Client: What surface of the target does this binder cover?

Consultant: It covers several strands of a Chryseobacterium DUF7683 domain-containing protein and the loops beside them, where aromatic side chains mix with acidic ones. All structures and binding effects here are computed from modelled interfaces, not measured.

Client: The target sequence is: MKIVRVIEEFRKEDDYLVKEYILNIDPEKILATLDDLILSDDDYPDEIYDSYFLSKSQLKKLVPFMTEGINPNMDKFIYQLSCYEDNG

The starting binder, an 89-residue miniprotein, is: GIFEGEVTVTLSDGEVLRAPVRIRPEGRSVASSASVKLSSDVDEATARIKAATRALLADVPNVRVSVNPYPLDDDPDEIGLFITVRRIR

Here is the predicted structure of the unmutated complex.
């Protein structure tokens, strides 16, 4: 089983997922990078499986771990730190 | 295709919330939105929607539900709830 970590870009207008930006990052590095991240009650520091809203400041901190660049538009889009299982 | 359903929860203040729920069979994130009165307990609303959505999807393996509150630009008396469903343990 492989966890693919992403920044999800959802359109505010209709909640449509328009893009996923692949992150090369693990849970330890997520917590070190986003030191203001508060995990939900049913998530754990060695997992981080829930989706979390990302501020523009948090997005900026994640840029070094991205495989492609991002030009955020916080007026039109919602960004979340998230993940999924690779069904390859 | 996308599975569509709805959850209904009643808060301790008596407010009834209805939230659409969507899930994609391939496990990628699908989102939906609901709202709750600003005067209500937003943490309770979040927890109850999350629990109800998990219960609706109890037969689907490896489902993760996230619920994130956000302010609504054009309704200052309500808080939006962004509901994300995906396949992961």
């Amino acid at each position: 089983m492989k966890i693919v970590r992403v920044i999800e870009e959802f359109r505010k207008e209709d909640d449509y997922l328009v893009k996923e930006y692949i992150l090369n990052i693990d849970p330890e590095k997520i917590l070190a990078t986003l030191d203001d991240l508060i995990l939900s009650d049913d998530d754990y520091p060695d997992e981080i499986y829930d989706s979390y809203f990302l501020s523009k400041s948090q997005l900026k901190k994640l840029v070094p771990f991205m495989t492609e660049g991002i030009n955020p538009n916080m007026d039109k889009f919602i960004y979340q730190l998230s993940c999924y299982e690779d069904n390859g | 295709g996308i599975f569509e359903g709805e959850v209904t929860v009643t808060l301790s203040d008596g407010e009834v919330l209805r939230a659409p729920v969507r899930i994609r069979p391939e496990g990628r994130s699908v989102a939906s939105s609901a709202s709750v009165k600003l005067s209500s307990d937003v943490d309770e609303a979040t927890a109850r929607i999350k629990a109800a959505t998990r219960a609706l999807l109890a037969d689907v393996p490896n489902v993760r539900v996230s619920v994130n509150p956000y302010p609504l630009d054009d309704d200052p008396d309500e808080i939006g709830l962004f509901i994300t469903v995906r396949r992961i343990r």

How do they meet?

Consultant: The binder's third, fourth and fifth strands lie against target residues including Phe10, Ser51, Phe53 and Gln80. Its first helix faces the target's Asp42 and Asp50, and its tail reaches Ile3 and Tyr49. Each trial is compared with the reference, the best design so far.

Client: In the first trial, would Ser29Val with Val65Tyr be a step backward for the binder?

Consultant: Yes, predicted binding worsens sharply. The binder's loop residue Ser29 hydrogen-bonds to the target's Glu8, whereas valine has no hydroxyl and finds no steady partner. Strand position 65 only grazes the target's Asp50 either way. The lost bond is a plausible cause, but the bulky tyrosine could also contribute.

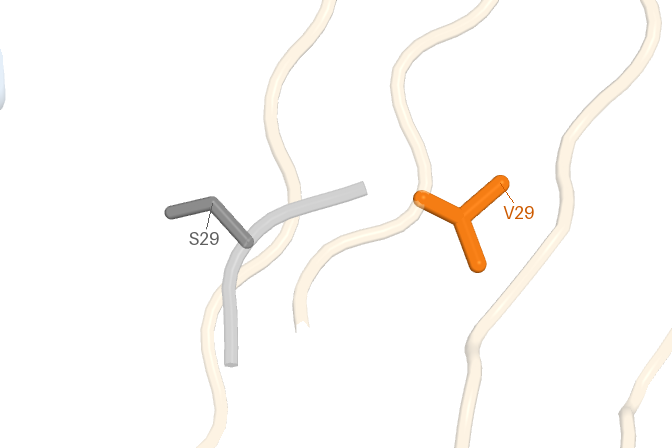
Ser29Val, with the old binder laid onto the new pose and no target residue near enough to draw; close-ups show old side chains gray, new ones orange and target residues blue. These views use one predicted model apiece and draw its polar contacts as dashes; the discussion ignores those that don't recur across predictions.

Client: Would swapping the reference for a Ser33Lys, Arg64His variant improve our hit?

Consultant: No, the predicted change is lateral. On the binder's third strand, Lys33 trades serine's hydrogen bonds to the target's Asp15 for packing and a salt bridge. On the fourth, His64 gives up arginine's salt bridges to the target's Asp42 and Asp50, but stays against Tyr49 and bonds to its backbone. Gains may offset losses. Neither mutation is kept.

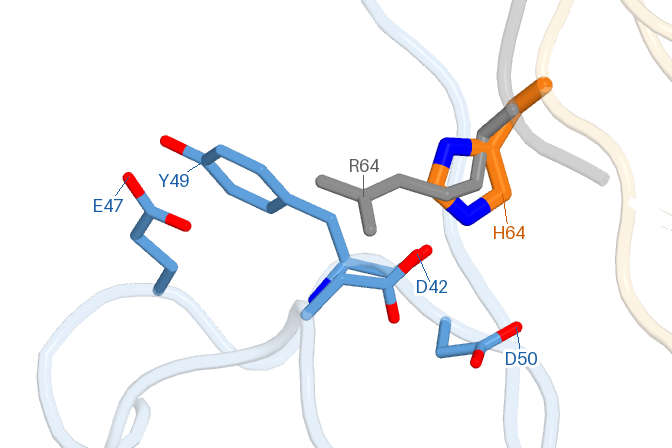
Arg64His with the target's Asp42, Glu47, Tyr49 and Asp50.

Client: Is Arg86Lys neutral as far as binding goes?

Consultant: No, it is predicted to be beneficial and becomes the reference. On the binder's fifth strand, lysine keeps arginine's hydrogen bonds to the target's Ser82 and the backbone of Tyr49 and Cys83, while dropping contact with Asp50 and Ser51. Binder Thr84 now packs against target Ser51, and binder Arg89 pairs with target Glu85. The slimmer cation may let its neighbours settle better.

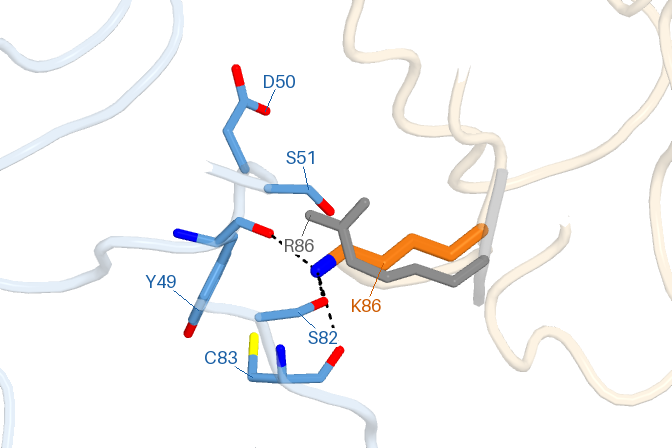
Arg86Lys with the target's Tyr49, Asp50, Ser51, Ser82 and Cys83.

Client: Imagine a version differing from this reference only by Arg28Met and Ser29Asn. How would its affinity compare?

Consultant: Predicted affinity is far lower. In this binder loop, Met28 packs against the target's Leu17, Glu20 and Tyr84, but cannot make arginine's salt bridge to Glu20. Asn29 keeps the bond to target Glu8 and reaches Ser82 and the Cys83 backbone, which binder Lys86 releases. Lost charge or competition for that backbone might explain the drop.

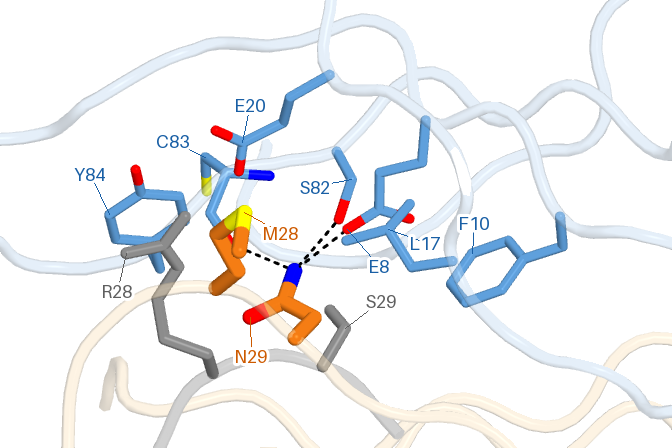
Arg28Met and Ser29Asn with target residues including Glu8, Leu17, Glu20, Cys83 and Tyr84.

Client: Say what Ala55Glu does to the interaction.

Consultant: Nothing notable; the modelled interaction holds. This position on the binder's first helix has no steady target contact with either side chain. The salt bridge from binder Arg89 to target Glu85 disappears at no evident cost. Alanine stays.

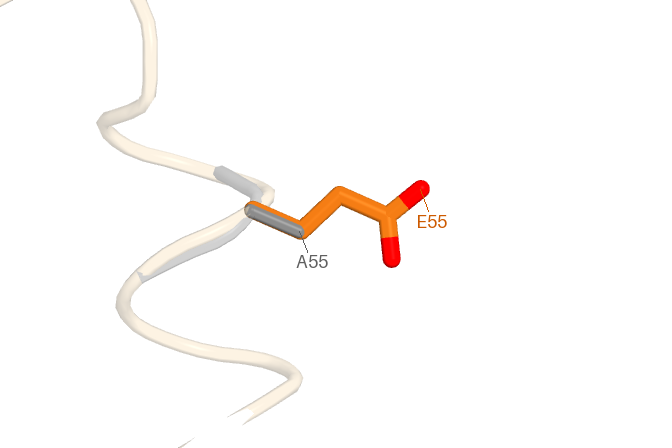
Ala55Glu, with no target residue close enough to draw.

Client: How does Ile88Tyr stack up against the reference?

Consultant: It falls behind in predicted binding. Ile88, in the binder's tail, rests against the target's Ile3, Tyr49 and Tyr84. Tyrosine retains only Tyr49 of these and leans onto Glu85. A compact, branched hydrocarbon seems to suit that hydrophobic patch better than a long ring with a polar tip.

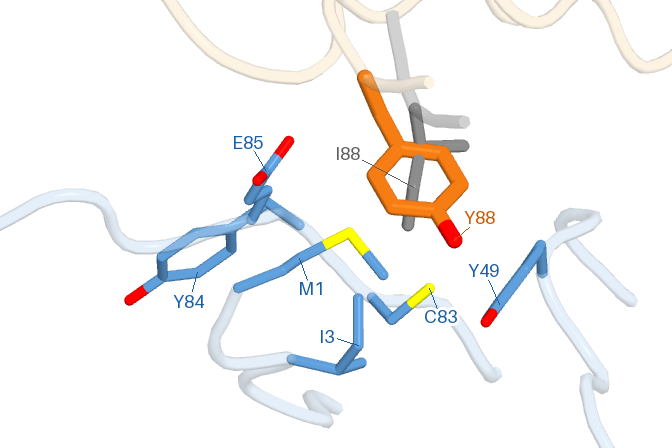
Ile88Tyr with target residues including Ile3, Tyr49, Tyr84 and Glu85.

Client: Would Lys86Arg with Arg89Val be a step backward?

Consultant: Yes, a large one in the predictions. Arg86 regains the target's Asp50 and Ser51, while binder Thr84 comes away from Ser51. At the binder's tip, Val89 still touches target Met1 but cannot pair with Glu85. Arginine at 86 has already fared worse than lysine, so it probably shares the blame; valine's part is not isolated.

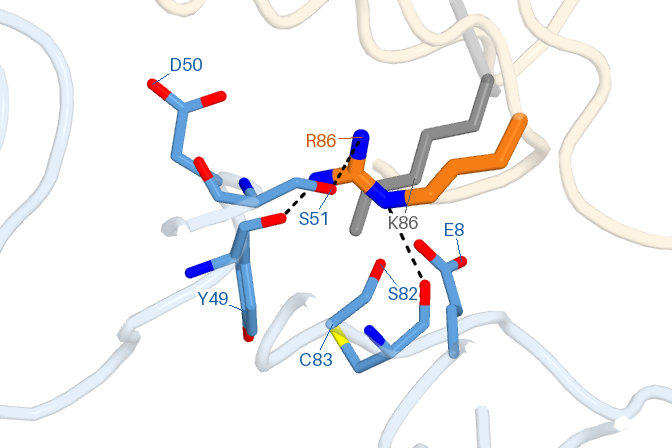
Lys86Arg with target residues including Tyr49, Asp50, Ser51, Ser82 and Cys83.

Client: Would switching to Phe82Leu improve the hit?

Consultant: No, predicted binding moves sideways. On the binder's fifth strand, leucine keeps the ring's packing against the target's Phe10, Asp15 and Ile78, but no longer reaches Phe53 or Gln80. Binder Tyr70 and Pro71 pick up target Lys12, perhaps compensating, although binder Asp73 nears the like-charged target Asp75. The reference is unchanged.

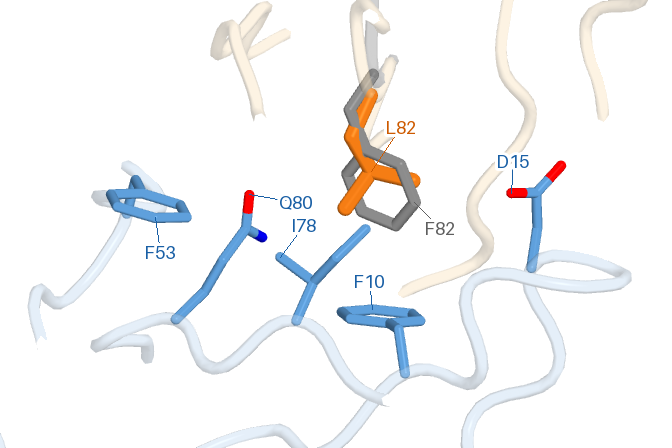
Phe82Leu with the target's Phe10, Asp15, Phe53, Ile78 and Gln80.

Client: Is Phe3Tyr a neutral change?

Consultant: Yes, it is predicted to be neutral. Neither ring on the binder's first strand makes steady contact with the target, so the added hydroxyl has no evident partner there. It is not carried forward.

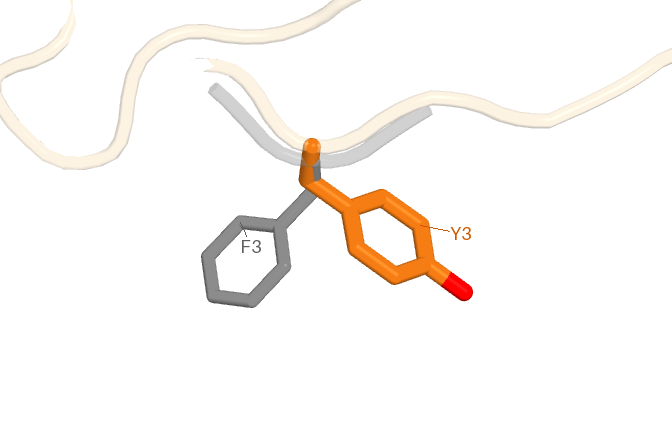
Phe3Tyr, with no target residue within drawing range.

Client: Suppose the only difference is Glu78Arg. How does affinity compare?

Consultant: Expected affinity is roughly unchanged. A positive charge might seem attractive against so many acidic residues, but this position on the binder's fifth strand engages none of them, before or after. Glutamate stays.

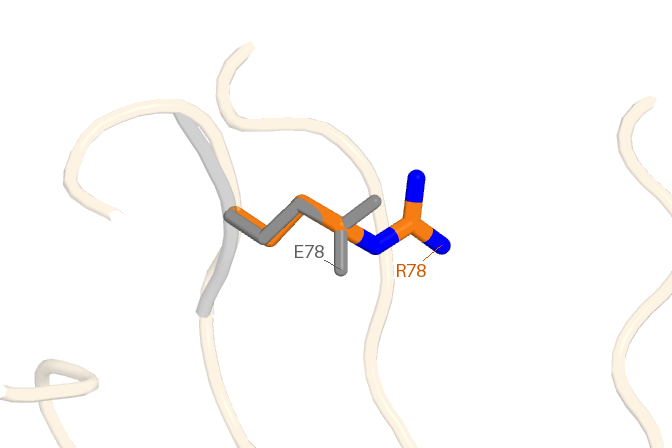
Glu78Arg, with no target residue near enough to show.

Client: What does Lys86Glu do to the interaction?

Consultant: It greatly loosens the predicted interaction. Glutamate bonds to the target's Ser51 and Ser82, but cannot donate lysine's hydrogen bonds to the backbone of Tyr49 and Cys83. It also brings negative charge close to target Glu8. Binder Arg64 takes over those backbone bonds, evidently without making up the loss. The site appears to want a positively charged donor.

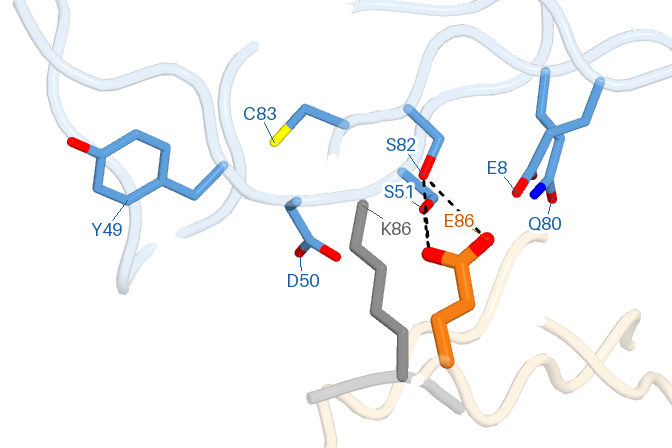
Lys86Glu with target residues including Glu8, Tyr49, Ser51, Ser82 and Cys83.

Client: How does Ala34Val with Phe82Leu stack up?

Consultant: It comes out ahead in predicted binding, and both mutations enter the reference. Leu82 again packs against the target's Phe10, Asp15 and Ile78, with binder Tyr70 and Pro71 engaging target Lys12. Since Phe82Leu alone is level, Val34 appears to make the difference, at least alongside leucine. It has no steady target contact. Valine favors strands and may steady the binder's third, but that is an inference.

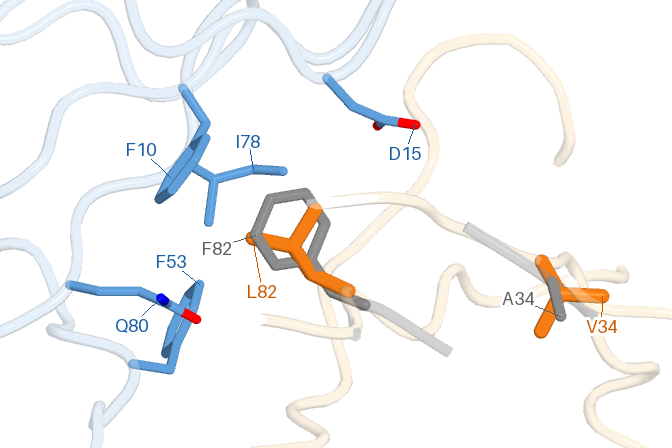
Ala34Val and Phe82Leu with the target's Phe10, Asp15, Phe53, Ile78 and Gln80.

Client: Would Thr84Asn be a step backward?

Consultant: Yes, predicted binding is much worse. Both side chains on the binder's fifth strand pack against the target's Ser51 and hydrogen-bond to Gln80, so the contacts do not explain it. Threonine's branched shape may support the strand better than asparagine does.

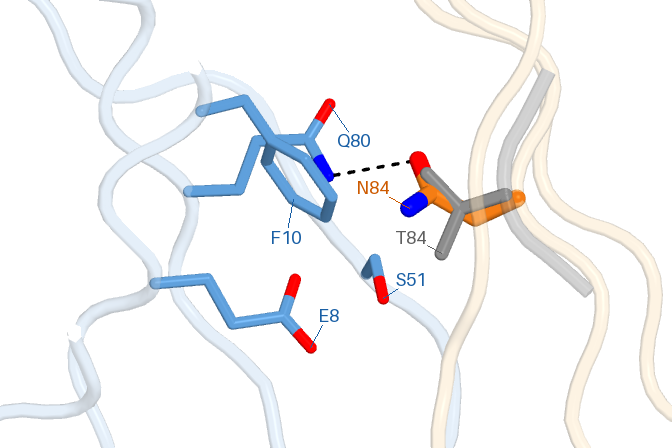
Thr84Asn with the target's Glu8, Phe10, Ser51 and Gln80.

Client: Would adding Glu78Arg to the present reference improve it?

Consultant: No, it is a lateral change in the predictions. Even with Val34 and Leu82 in the binder, position 78 finds no steady target partner, and the charge reversal is again left out.

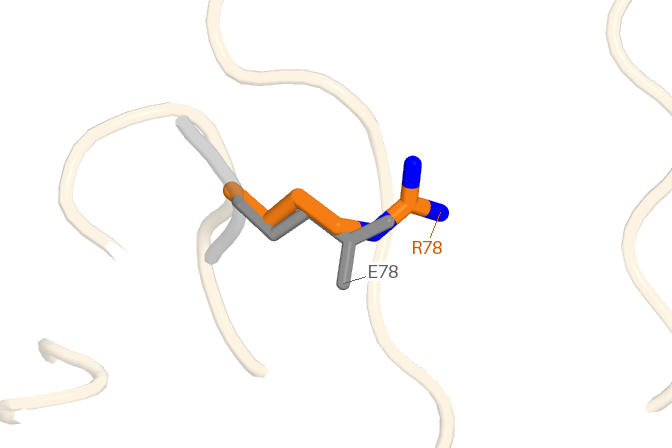
Glu78Arg, with no target residue close enough to appear.

Client: Is Arg28Ile with Arg48Gln neutral for binding?

Consultant: No, the pair is predicted to be detrimental. Like methionine earlier, the binder's Ile28 packs against the target's Leu17, Glu20 and Tyr84 but forfeits the Glu20 salt bridge. Helix position 48 has no steady target contact either way. That points toward a need for charge at 28, though neither replacement there appears alone.

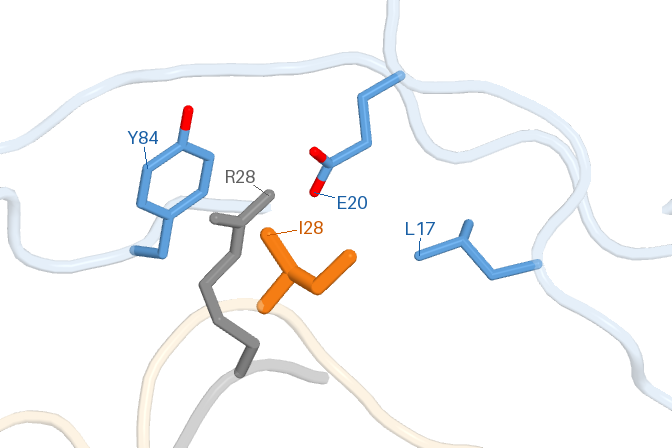
Arg28Ile with the target's Leu17, Glu20 and Tyr84.

Client: Imagine the reference with just Ser66Thr and Asn68Arg. Where is its affinity?

Consultant: Far lower, as modelled. On the binder's fourth strand, Thr66 still touches the target's Ser51 but loses serine's bond to its backbone. Arg68 keeps asparagine's contacts with that backbone and Phe53, but loses the bond to Gln80. Binder Lys50 also loses its salt bridges to target Asp42 and Asp50. Extra bulk may disturb a close fit, with either mutation potentially responsible.

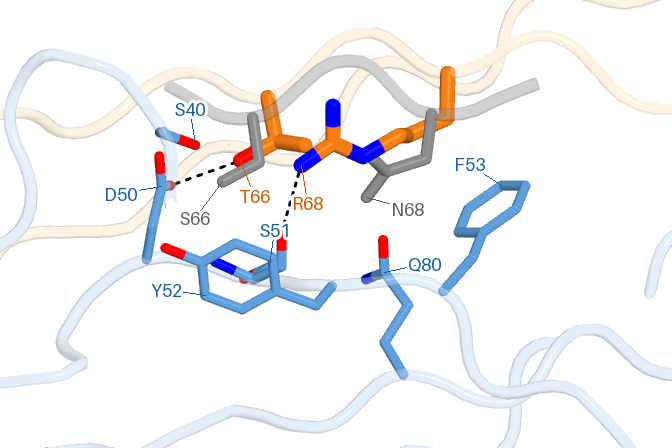
Ser66Thr and Asn68Arg with target residues including Ser51, Phe53 and Gln80.

Client: Say what Ala31Leu does to the interaction.

Consultant: It is predicted to loosen it substantially. Ala31, on the binder's third strand, lies against the target's Phe10. Leucine touches both Phe10 and Asp15, but binder Ser33 loses its backbone and side-chain hydrogen bonds to Asp15. The larger side chain probably props the strand away from that target loop.

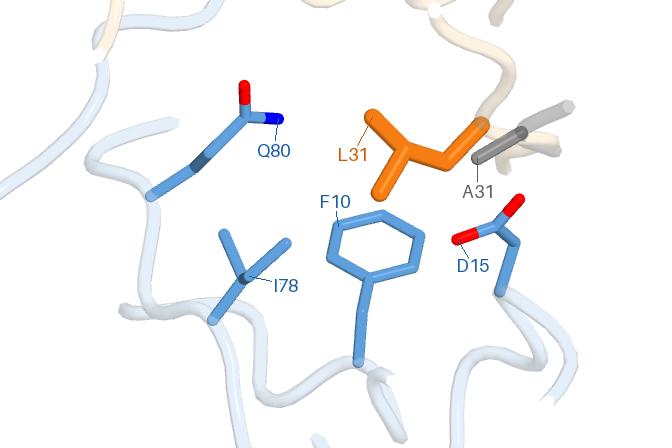
Ala31Leu with the target's Phe10, Asp15, Ile78 and Gln80.

Client: How does Arg54Lys with Lys86Arg compare with the reference?

Consultant: It is behind on predicted binding. Lys54, on the binder's helix, preserves the salt bridge to the target's Asp42. Arg86 again adds contacts with target Asp50 and Ser51, while binder Thr84 loses its packing on Ser51. Given the earlier results, position 86 is the likelier cause, although Lys54 cannot be excluded.

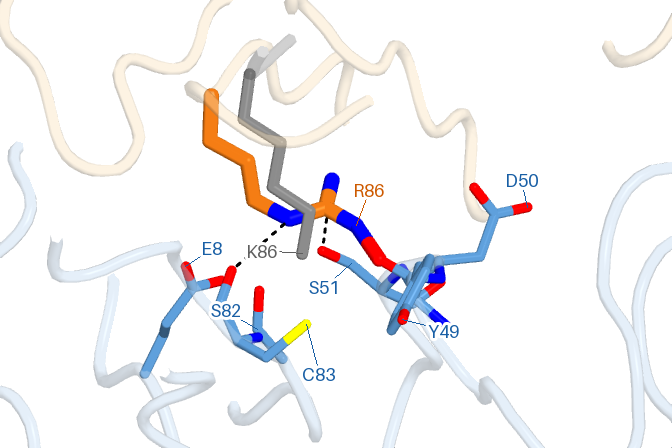
Lys86Arg with target residues including Glu8, Tyr49, Asp50, Ser51 and Cys83.

Client: Which design is best overall?

Consultant: The one carrying Ala34Val, Phe82Leu and Arg86Lys. Its predicted binding is far better than the starting binder's, and its interface is modelled with confidence.

Its sequence is: GIFEGEVTVTLSDGEVLRAPVRIRPEGRSVASSVSVKLSSDVDEATARIKAATRALLADVPNVRVSVNPYPLDDDPDEIGLLITVKRIR

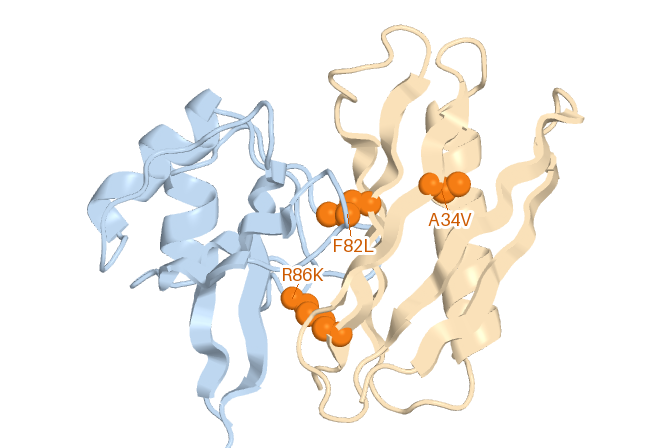
The whole final complex, with the target pale blue, the binder pale orange and side chains that differ from the start as orange spheres.

Client: So what does this target want from a binder?

Consultant: The predictions favor a close-fitting sheet with well-placed positive charges. Binder position 86 does best with lysine, donating hydrogen bonds to the target's Ser82 and the backbone of Tyr49 and Cys83. Binder Lys50, Arg54 and Arg64 meet the acidic loop around target Asp42 and Asp50, although histidine at 64 is tolerated alongside Lys33.

Across the binder's sheet, they favor alanine at 31 against target Phe10, threonine at 84 against Ser51 and Gln80, and leucine or phenylalanine at 82 against Phe10 and Ile78. Valine at 34 seems to help indirectly when paired with Leu82, and isoleucine at 88 suits the patch around target Tyr49. On evidence from paired mutations only, they also favor keeping the binder's Arg28 for target Glu20, Ser29 for Glu8, and the small polar Ser66 and Asn68 along Ser51.

They disfavor arginine and especially glutamate at binder position 86, asparagine at 84, and the bulk of leucine at 31 or tyrosine at 88. Charge changes away from the interface, as at 55 and 78, bring no predicted gain.